Our target, a DUF2170 domain-containing protein from Gammaproteobacteria, had this sequence: MNLEDLTYQLNDYTDPSGADFVAQLATDQETLTVTCSINPDASIILLVSDEQIISVTPLLRKEDIQTADLAEFNQTVLRLSPVIPLSSIGLQDDGTYILFGAMSVNTSFENIAHELAIQADNASDVLAALDSFVSSTSTLETV

The starting design was a 64-residue minibinder: SYMKDFYQRQLDSLKASGSKSDDRKRGIAQLEEALRQYDRSGIAAMIAPLIELVENGLFWLVMQ

Computed backbone of the complex, before any changes:
Amino acid sequence: MNLEDLTYQLNDYTDPSGADFVAQLATDQETLTVTCSINPDASIILLVSDEQIISVTPLLRKEDIQTADLAEFNQTVLRLSPVIPLSSIGLQDDGTYILFGAMSVNTSFENIAHELAIQADNASDVLAALDSFVSSTSTLETV
Amino acid sequence: SYMKDFYQRQLDSLKASGSKSDDRKRGIAQLEEALRQYDRSGIAAMIAPLIELVENGLFWLVMQ
């Protein structure tokens, strides 16, 4: 998988629903940052290994969560994750809750673009589902 | 919303299968409630009924 080629392909592509992408290869040339017109506030970070493509969207940081019972919040997240089609919820080492997808490096470009568009769309739904656990100030951002 | 459209397609598929199993009837009922909540109050209201599918052991019906 060549990230430079993927960057070019995404920037030149419009999906069947009319969605567009903005892709930028990071200065380290090991990550790709993508937004999709379906939800441009949801930033997607692509990482590629030898076998898979990982797409990560930051959802919430630990400091944004207002609950007395973090274990109960985490239980809700675990129960929510399976019902999200094509995306999952995870927790990074730094305390960031993420929406993520995993694809084989052998997948087609069209499958990659589809997964990214759906991940962008899912991000708004997941934040809405978790809204009762966060501060009154929304943390949905484009990054 | 892709999620809403996805679950509408799952509901349509379950109804078309013709199976009379108790799990299928329960799955149909829970998906109908989820979509009804979506129609009333949007995507956030749909989530709790969907989580009930997982908790009631009907999750395999939504993974088609």

The site centred on a nonpolar stretch of the target, with L80, P82 and V83 in a helix and I84, P85 and L86 in a loop. R79 lay at one edge, while another helical face presented I118, the acidic D121 and D125, and the small A128 and A129.

All the structures and outcomes here were computed, not measured, with each effect coming from a comparison of predicted interfaces. Every variant was built from and judged against the baseline, the best design up to that point, and replacements were always in the binder.

We began with F6L+Y7F+A44E. In the binder's first helix, F6 rested on target P85, and Y7 touched target V83 and hydrogen-bonded to its backbone. A44, in the third helix, faced target A128. The variant ranked far worse. It could not be placed reliably, though losing the tyrosine hydroxyl and pushing a charge against an alanine were both plausible costs.

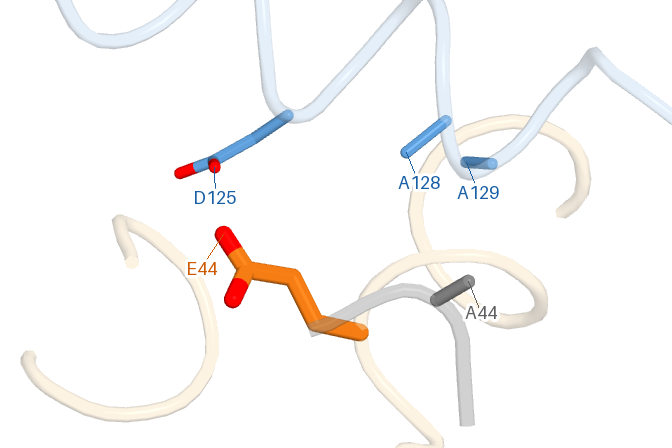
A44E laid onto the baseline pose, with the old side chain gray, the new one orange and target D125, A128 and A129 blue. These views use one predicted model apiece and draw its polar contacts as dashes; only those that persist from model to model count as bonds in the text.

Next came M3F+I43K+E55D. M3 lay against target I84 and P85, I43 met target D125, and E55 formed a salt bridge with target R79. Predicted affinity decreased. No dependable binding mode emerged, so the bulkier ring, the added charge and the shorter acid all remained suspects.

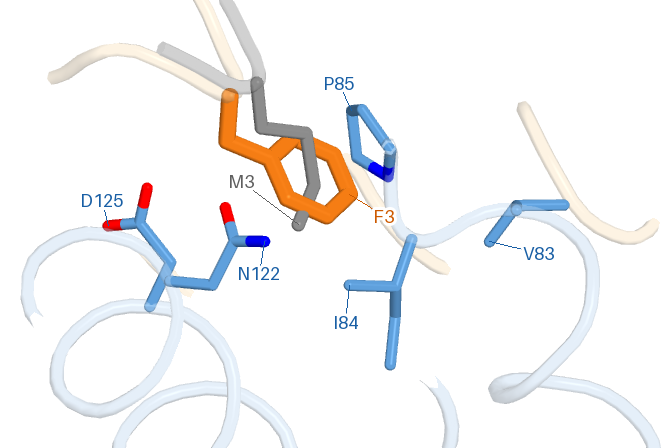
M3F with target V83, I84, P85, N122 and D125.

S1D+Y2F+F6L altered the binder's N-terminal end. S1 hydrogen-bonded to target D125, and F6 touched target P85. Y2 nestled among target P85, L86 and I118, with its backbone bonded to D121. This variant was far inferior by the score, and its placement was uncertain. An aspartate beside the target's acids may have been repelled, although the other replacements could also have contributed.

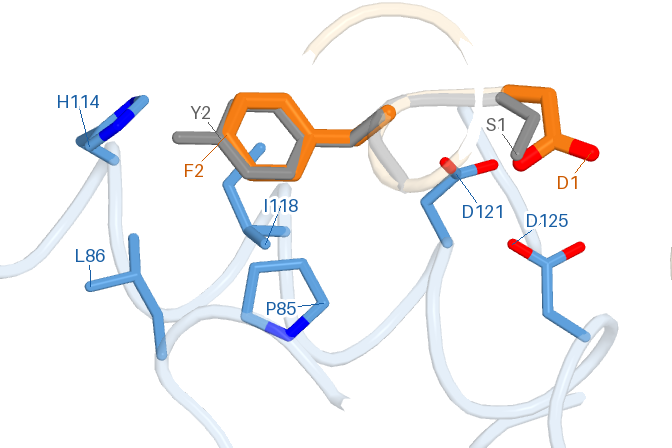
Y2F and S1D with target P85, L86, I118, D121 and D125.

F59E put an acid in the fourth helix, where the phenylalanine had leaned on target P82. The ranking was essentially unchanged. E59 made no lasting contact, but binder I51 and V54 both picked up target V83, perhaps making up for the missing ring.

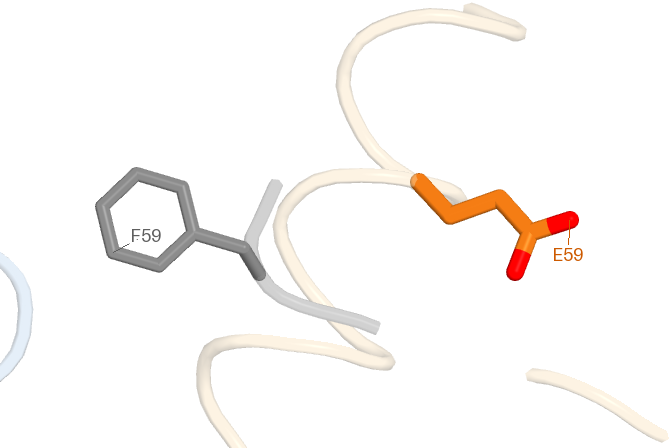
F59E, with the old binder laid onto the new pose and no target residue near enough to draw.

Then came I47V+I51V+F59V. I47 touched target L80 and A129, I51 touched target R79 and L80, and F59 touched target P82. The combination was expected to hurt. Its geometry was unresolved, but the smaller valines may together have left the nonpolar surface less well covered.

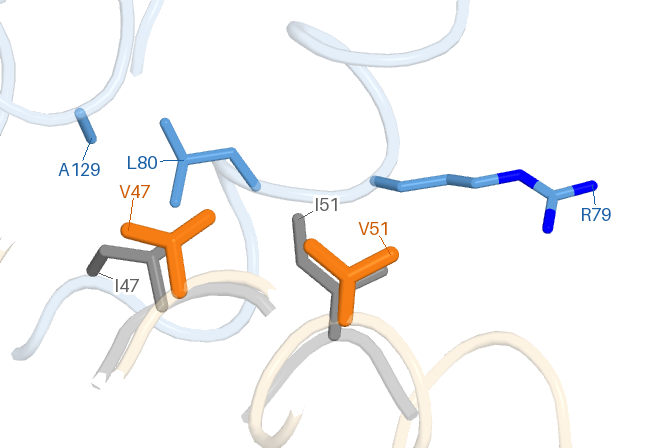
I47V and I51V with target R79, L80 and A129.

F6M exchanged the ring resting on target P85 for methionine. Predicted affinity increased, and this variant became the baseline. M6 kept the P85 contact, while binder W60 gained target P82 and binder I47 lost target L80. A flexible nonpolar chain may have fitted the proline more easily and let the binder settle a little differently.

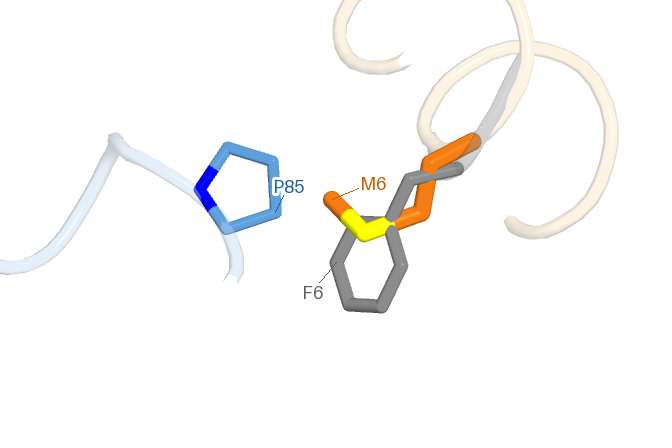
F6M beside target P85.

With M6 carried forward, E55K reversed the charge of the third-helix residue paired with target R79. It ranked far worse, and no trustworthy pose was found. In this sequence context, trading a salt bridge for two neighbouring positive charges was a likely cause.

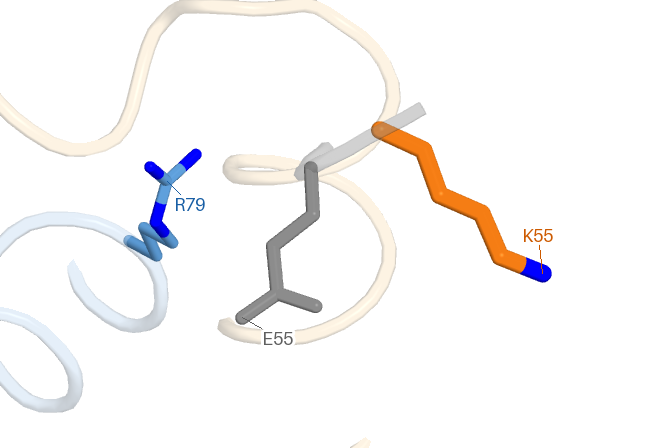
E55K laid onto the baseline pose, beside target R79.

S1E replaced the terminal serine that hydrogen-bonded to target D125. Predicted affinity decreased sharply. The new contacts could not be established, but glutamate would have brought a negative charge near target D121 and D125, the same difficulty suspected for aspartate.

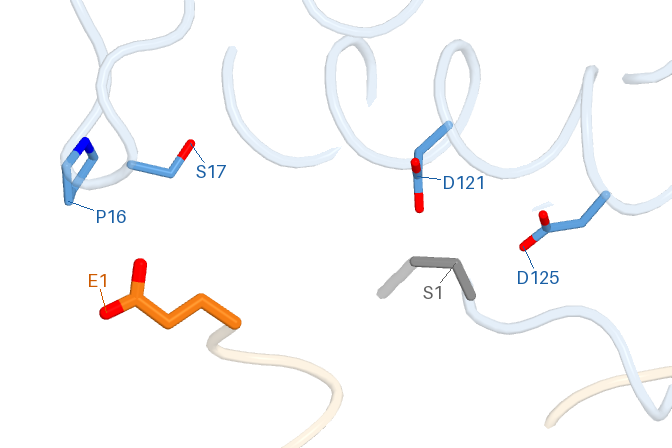
S1E laid onto the baseline pose, with target P16, S17, D121 and D125.

L35F+E55K+W60H spanned three helices. L35, in the second, had no regular target partner, while E55 paired with target R79 and W60, in the fourth, lay on target P82. The variant was far inferior by the score. It had no well-defined placement, and I could not separate the charge reversal from the two other changes.

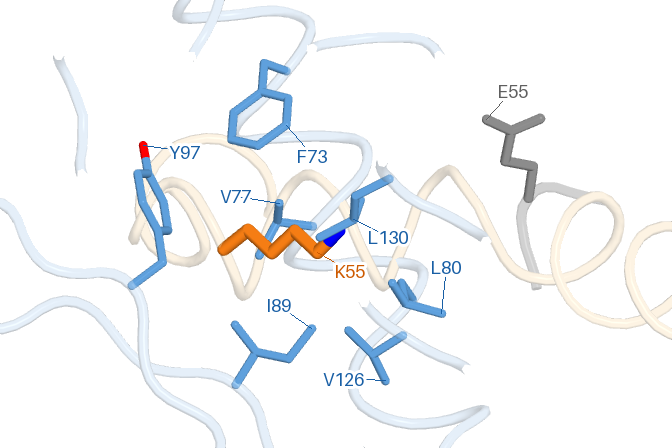
E55K laid onto the baseline pose, with target residues including F73, V77 and L80.

Y7L changed the tyrosine that both pressed against target V83 and hydrogen-bonded to its backbone. This was expected to hurt a great deal. The prediction left the pose in doubt, but leucine has neither tyrosine's reach nor its hydroxyl, so it probably could not do the same double job.

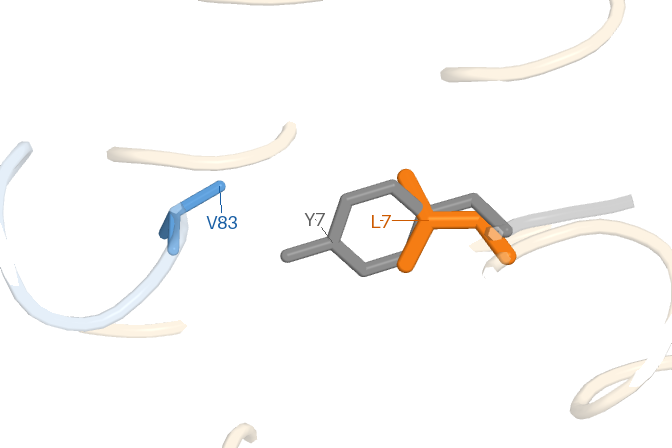
Y7L beside target V83.

M6F+Q37H+W60H restored the original ring against target P85, changed a second-helix glutamine with no stable target contact, and replaced the tryptophan on target P82. It ranked worse. F6 still touched P85 and binder I47 regained target L80, but neither histidine engaged the target, and binder F59 lost target V83. Undoing F6M plausibly explained at least part of the decline.

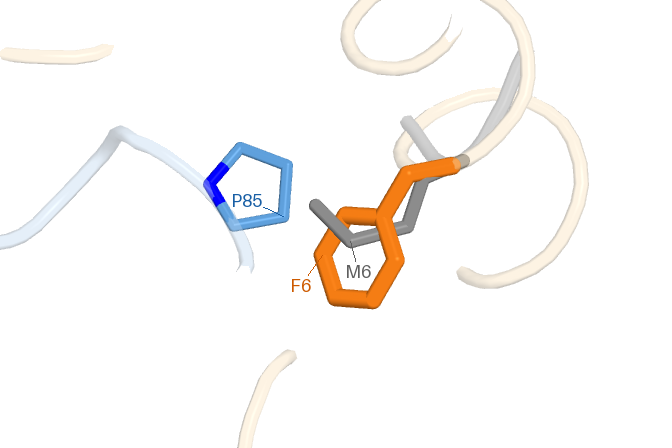
M6F beside target P85.

I47T placed a small polar residue in the third helix, where isoleucine now touched target D125 and A129. Predicted affinity decreased. T47 kept A129 and met L80 in place of D125, and its hydroxyl and smaller surface presumably suited those nonpolar neighbours less well.

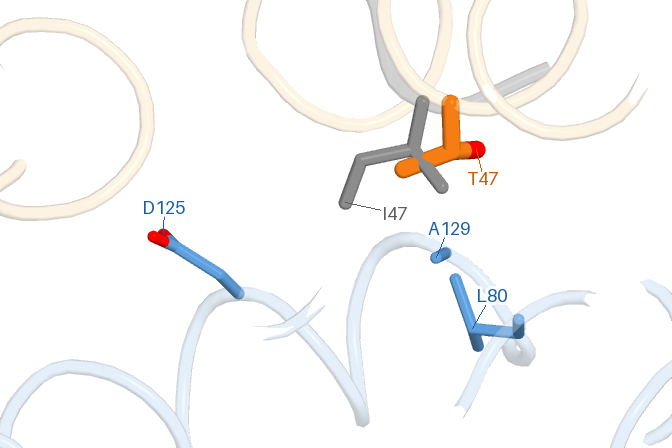
I47T with target L80, D125 and A129.

In M6F+Q10K+E55K, the outgoing residues were the methionine on target P85, a first-helix glutamine without a consistent partner, and the glutamate bridging to target R79. The variant ranked far worse. The binder shifted, and its W60 lost target P82. F6 stayed on P85, while K55 sat against the like-charged R79. Both M6F and E55K were plausible contributors, and the role of Q10K was unknown.

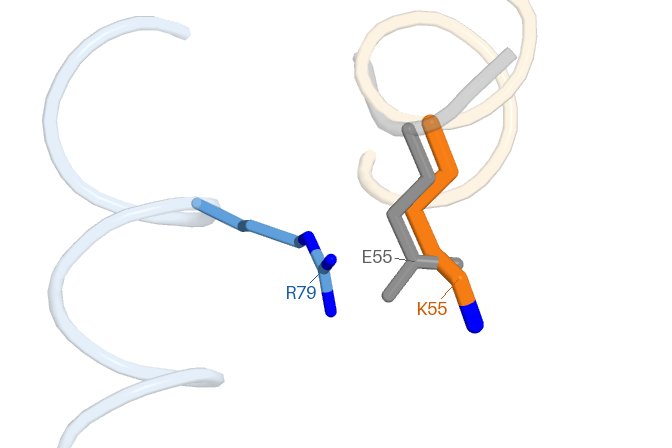
E55K beside target R79.

Y2F+Y7E+I43Y followed. Y2 contacted target P85, I118 and D121, Y7 held target V83, and I43 lay against target D125. Predicted affinity fell steeply, with no reliable arrangement to inspect. Given Y7L, losing Y7 was a reasonable suspect, though it was not isolated here.

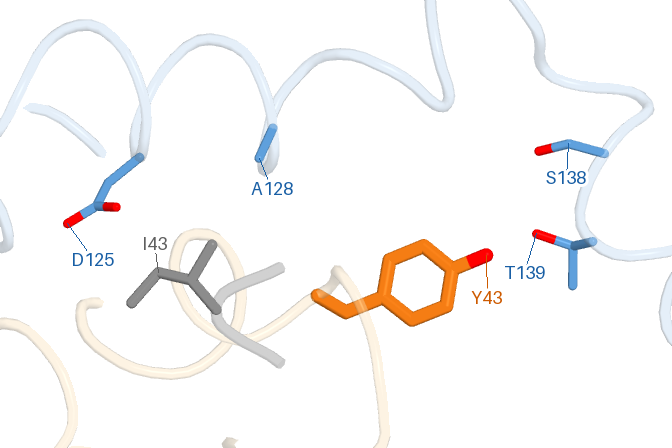
I43Y laid onto the baseline pose, with target D125, A128, S138 and T139.

I51A shortened the third-helix side chain that sat on target L80. It was far inferior by the score. A51 touched target R79 instead, and binder W60 came away from target P82. A lone methyl group probably could not fill the space beside the leucine.

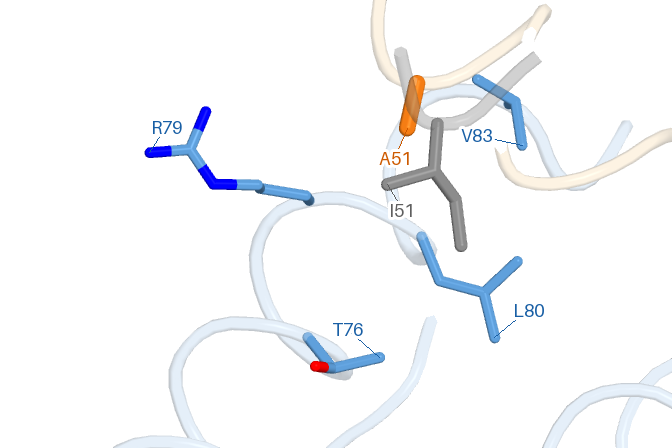
I51A with target T76, R79, L80 and V83.

I51T put threonine at that same contact with target L80. This variant ranked worse. T51 met target R79 and binder I47 gained L80, but F59 and W60 both lost target P82. The penalty was milder than alanine's, suggesting that a branched side chain supplied some of the bulk that isoleucine had provided.

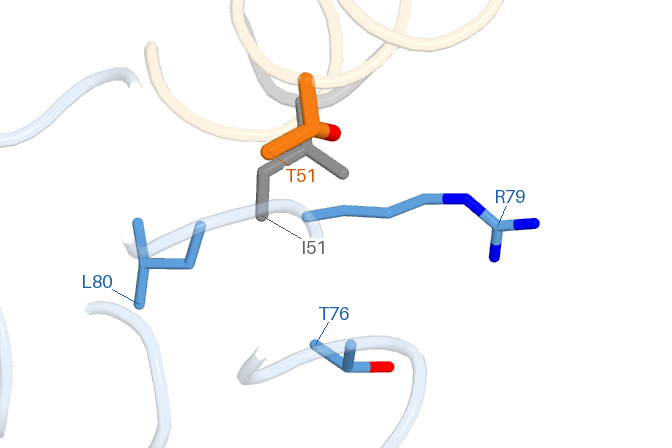
I51T with target T76, R79 and L80.

P49F+E55K+W60H changed a third-helix proline with no persistent target contact, the glutamate paired with target R79, and the tryptophan on target P82. Predicted affinity increased greatly, and all three replacements entered the baseline. The contacts did not explain it: F49 and H60 had no steady partners, and K55 lay against R79 despite their like charges. Removing a proline may have regularized the helix. P49F was what the earlier K55 variants lacked, but it was never tested alone, so the credit belonged to the combination.

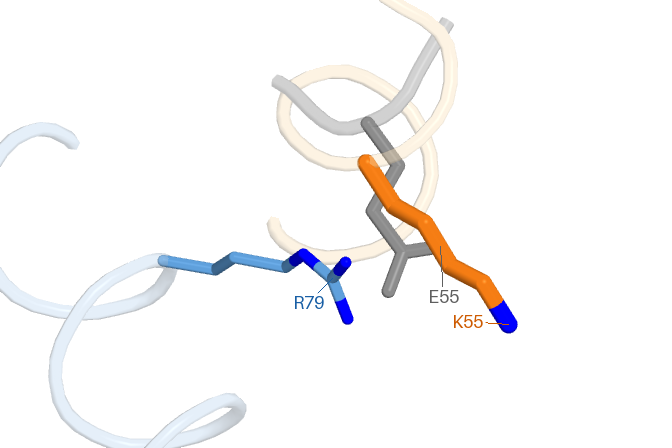
E55K next to target R79.

I43E introduced glutamate where the third helix's isoleucine rested on target D125. It was expected to hurt badly. E43 still touched D125, now placing acid against acid, and binder S1 lost its hydrogen bond to that aspartate. Repulsion was the likely reason.

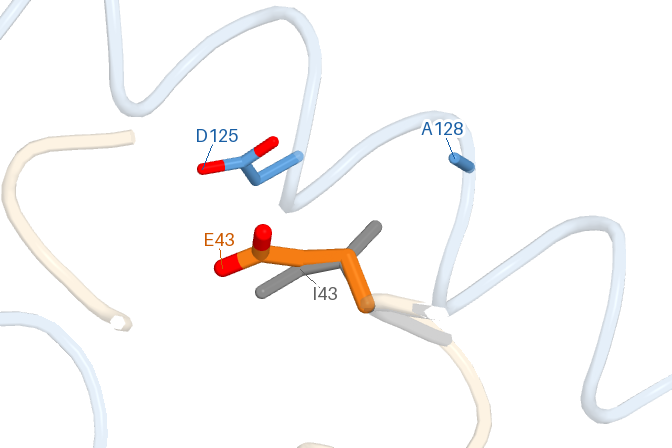
I43E with target D125 and A128.

The best design overall carried F6M+P49F+E55K+W60H and ranked far better than the start, with a confidently predicted interface. Its sequence was: SYMKDMYQRQLDSLKASGSKSDDRKRGIAQLEEALRQYDRSGIAAMIAFLIELVKNGLFHLVMQ

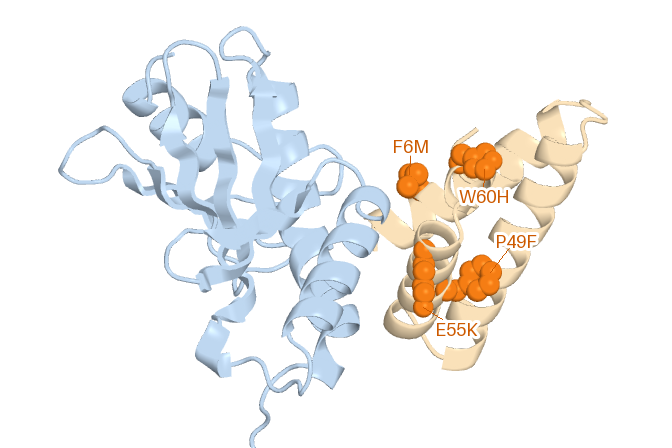
The final complex, with the target pale blue, the binder pale orange and side chains that differ from the start as orange spheres.

So what did this target want? Along its V83 to L86 stretch, the predictions favored nonpolar cover from the binder's first helix, with Y2 and M3 retained, methionine over phenylalanine at position 6, and tyrosine at 7 reaching the V83 backbone. In the third helix they favored isoleucine at 47 and 51 over smaller or more polar residues, alongside A44, L50 and V54. Binder F59 touched the target but could give way to glutamate at little predicted cost.

Near target D121 and D125, the predictions favored serine at position 1 and isoleucine at 43, and acids at either position were the clearest thing to avoid. Opposite target R79, the preference depended on context. Glutamate at 55 ranked above lysine while P49 remained, yet the most favored design carried K55 together with F49 and H60, two residues that made no lasting contact with the target.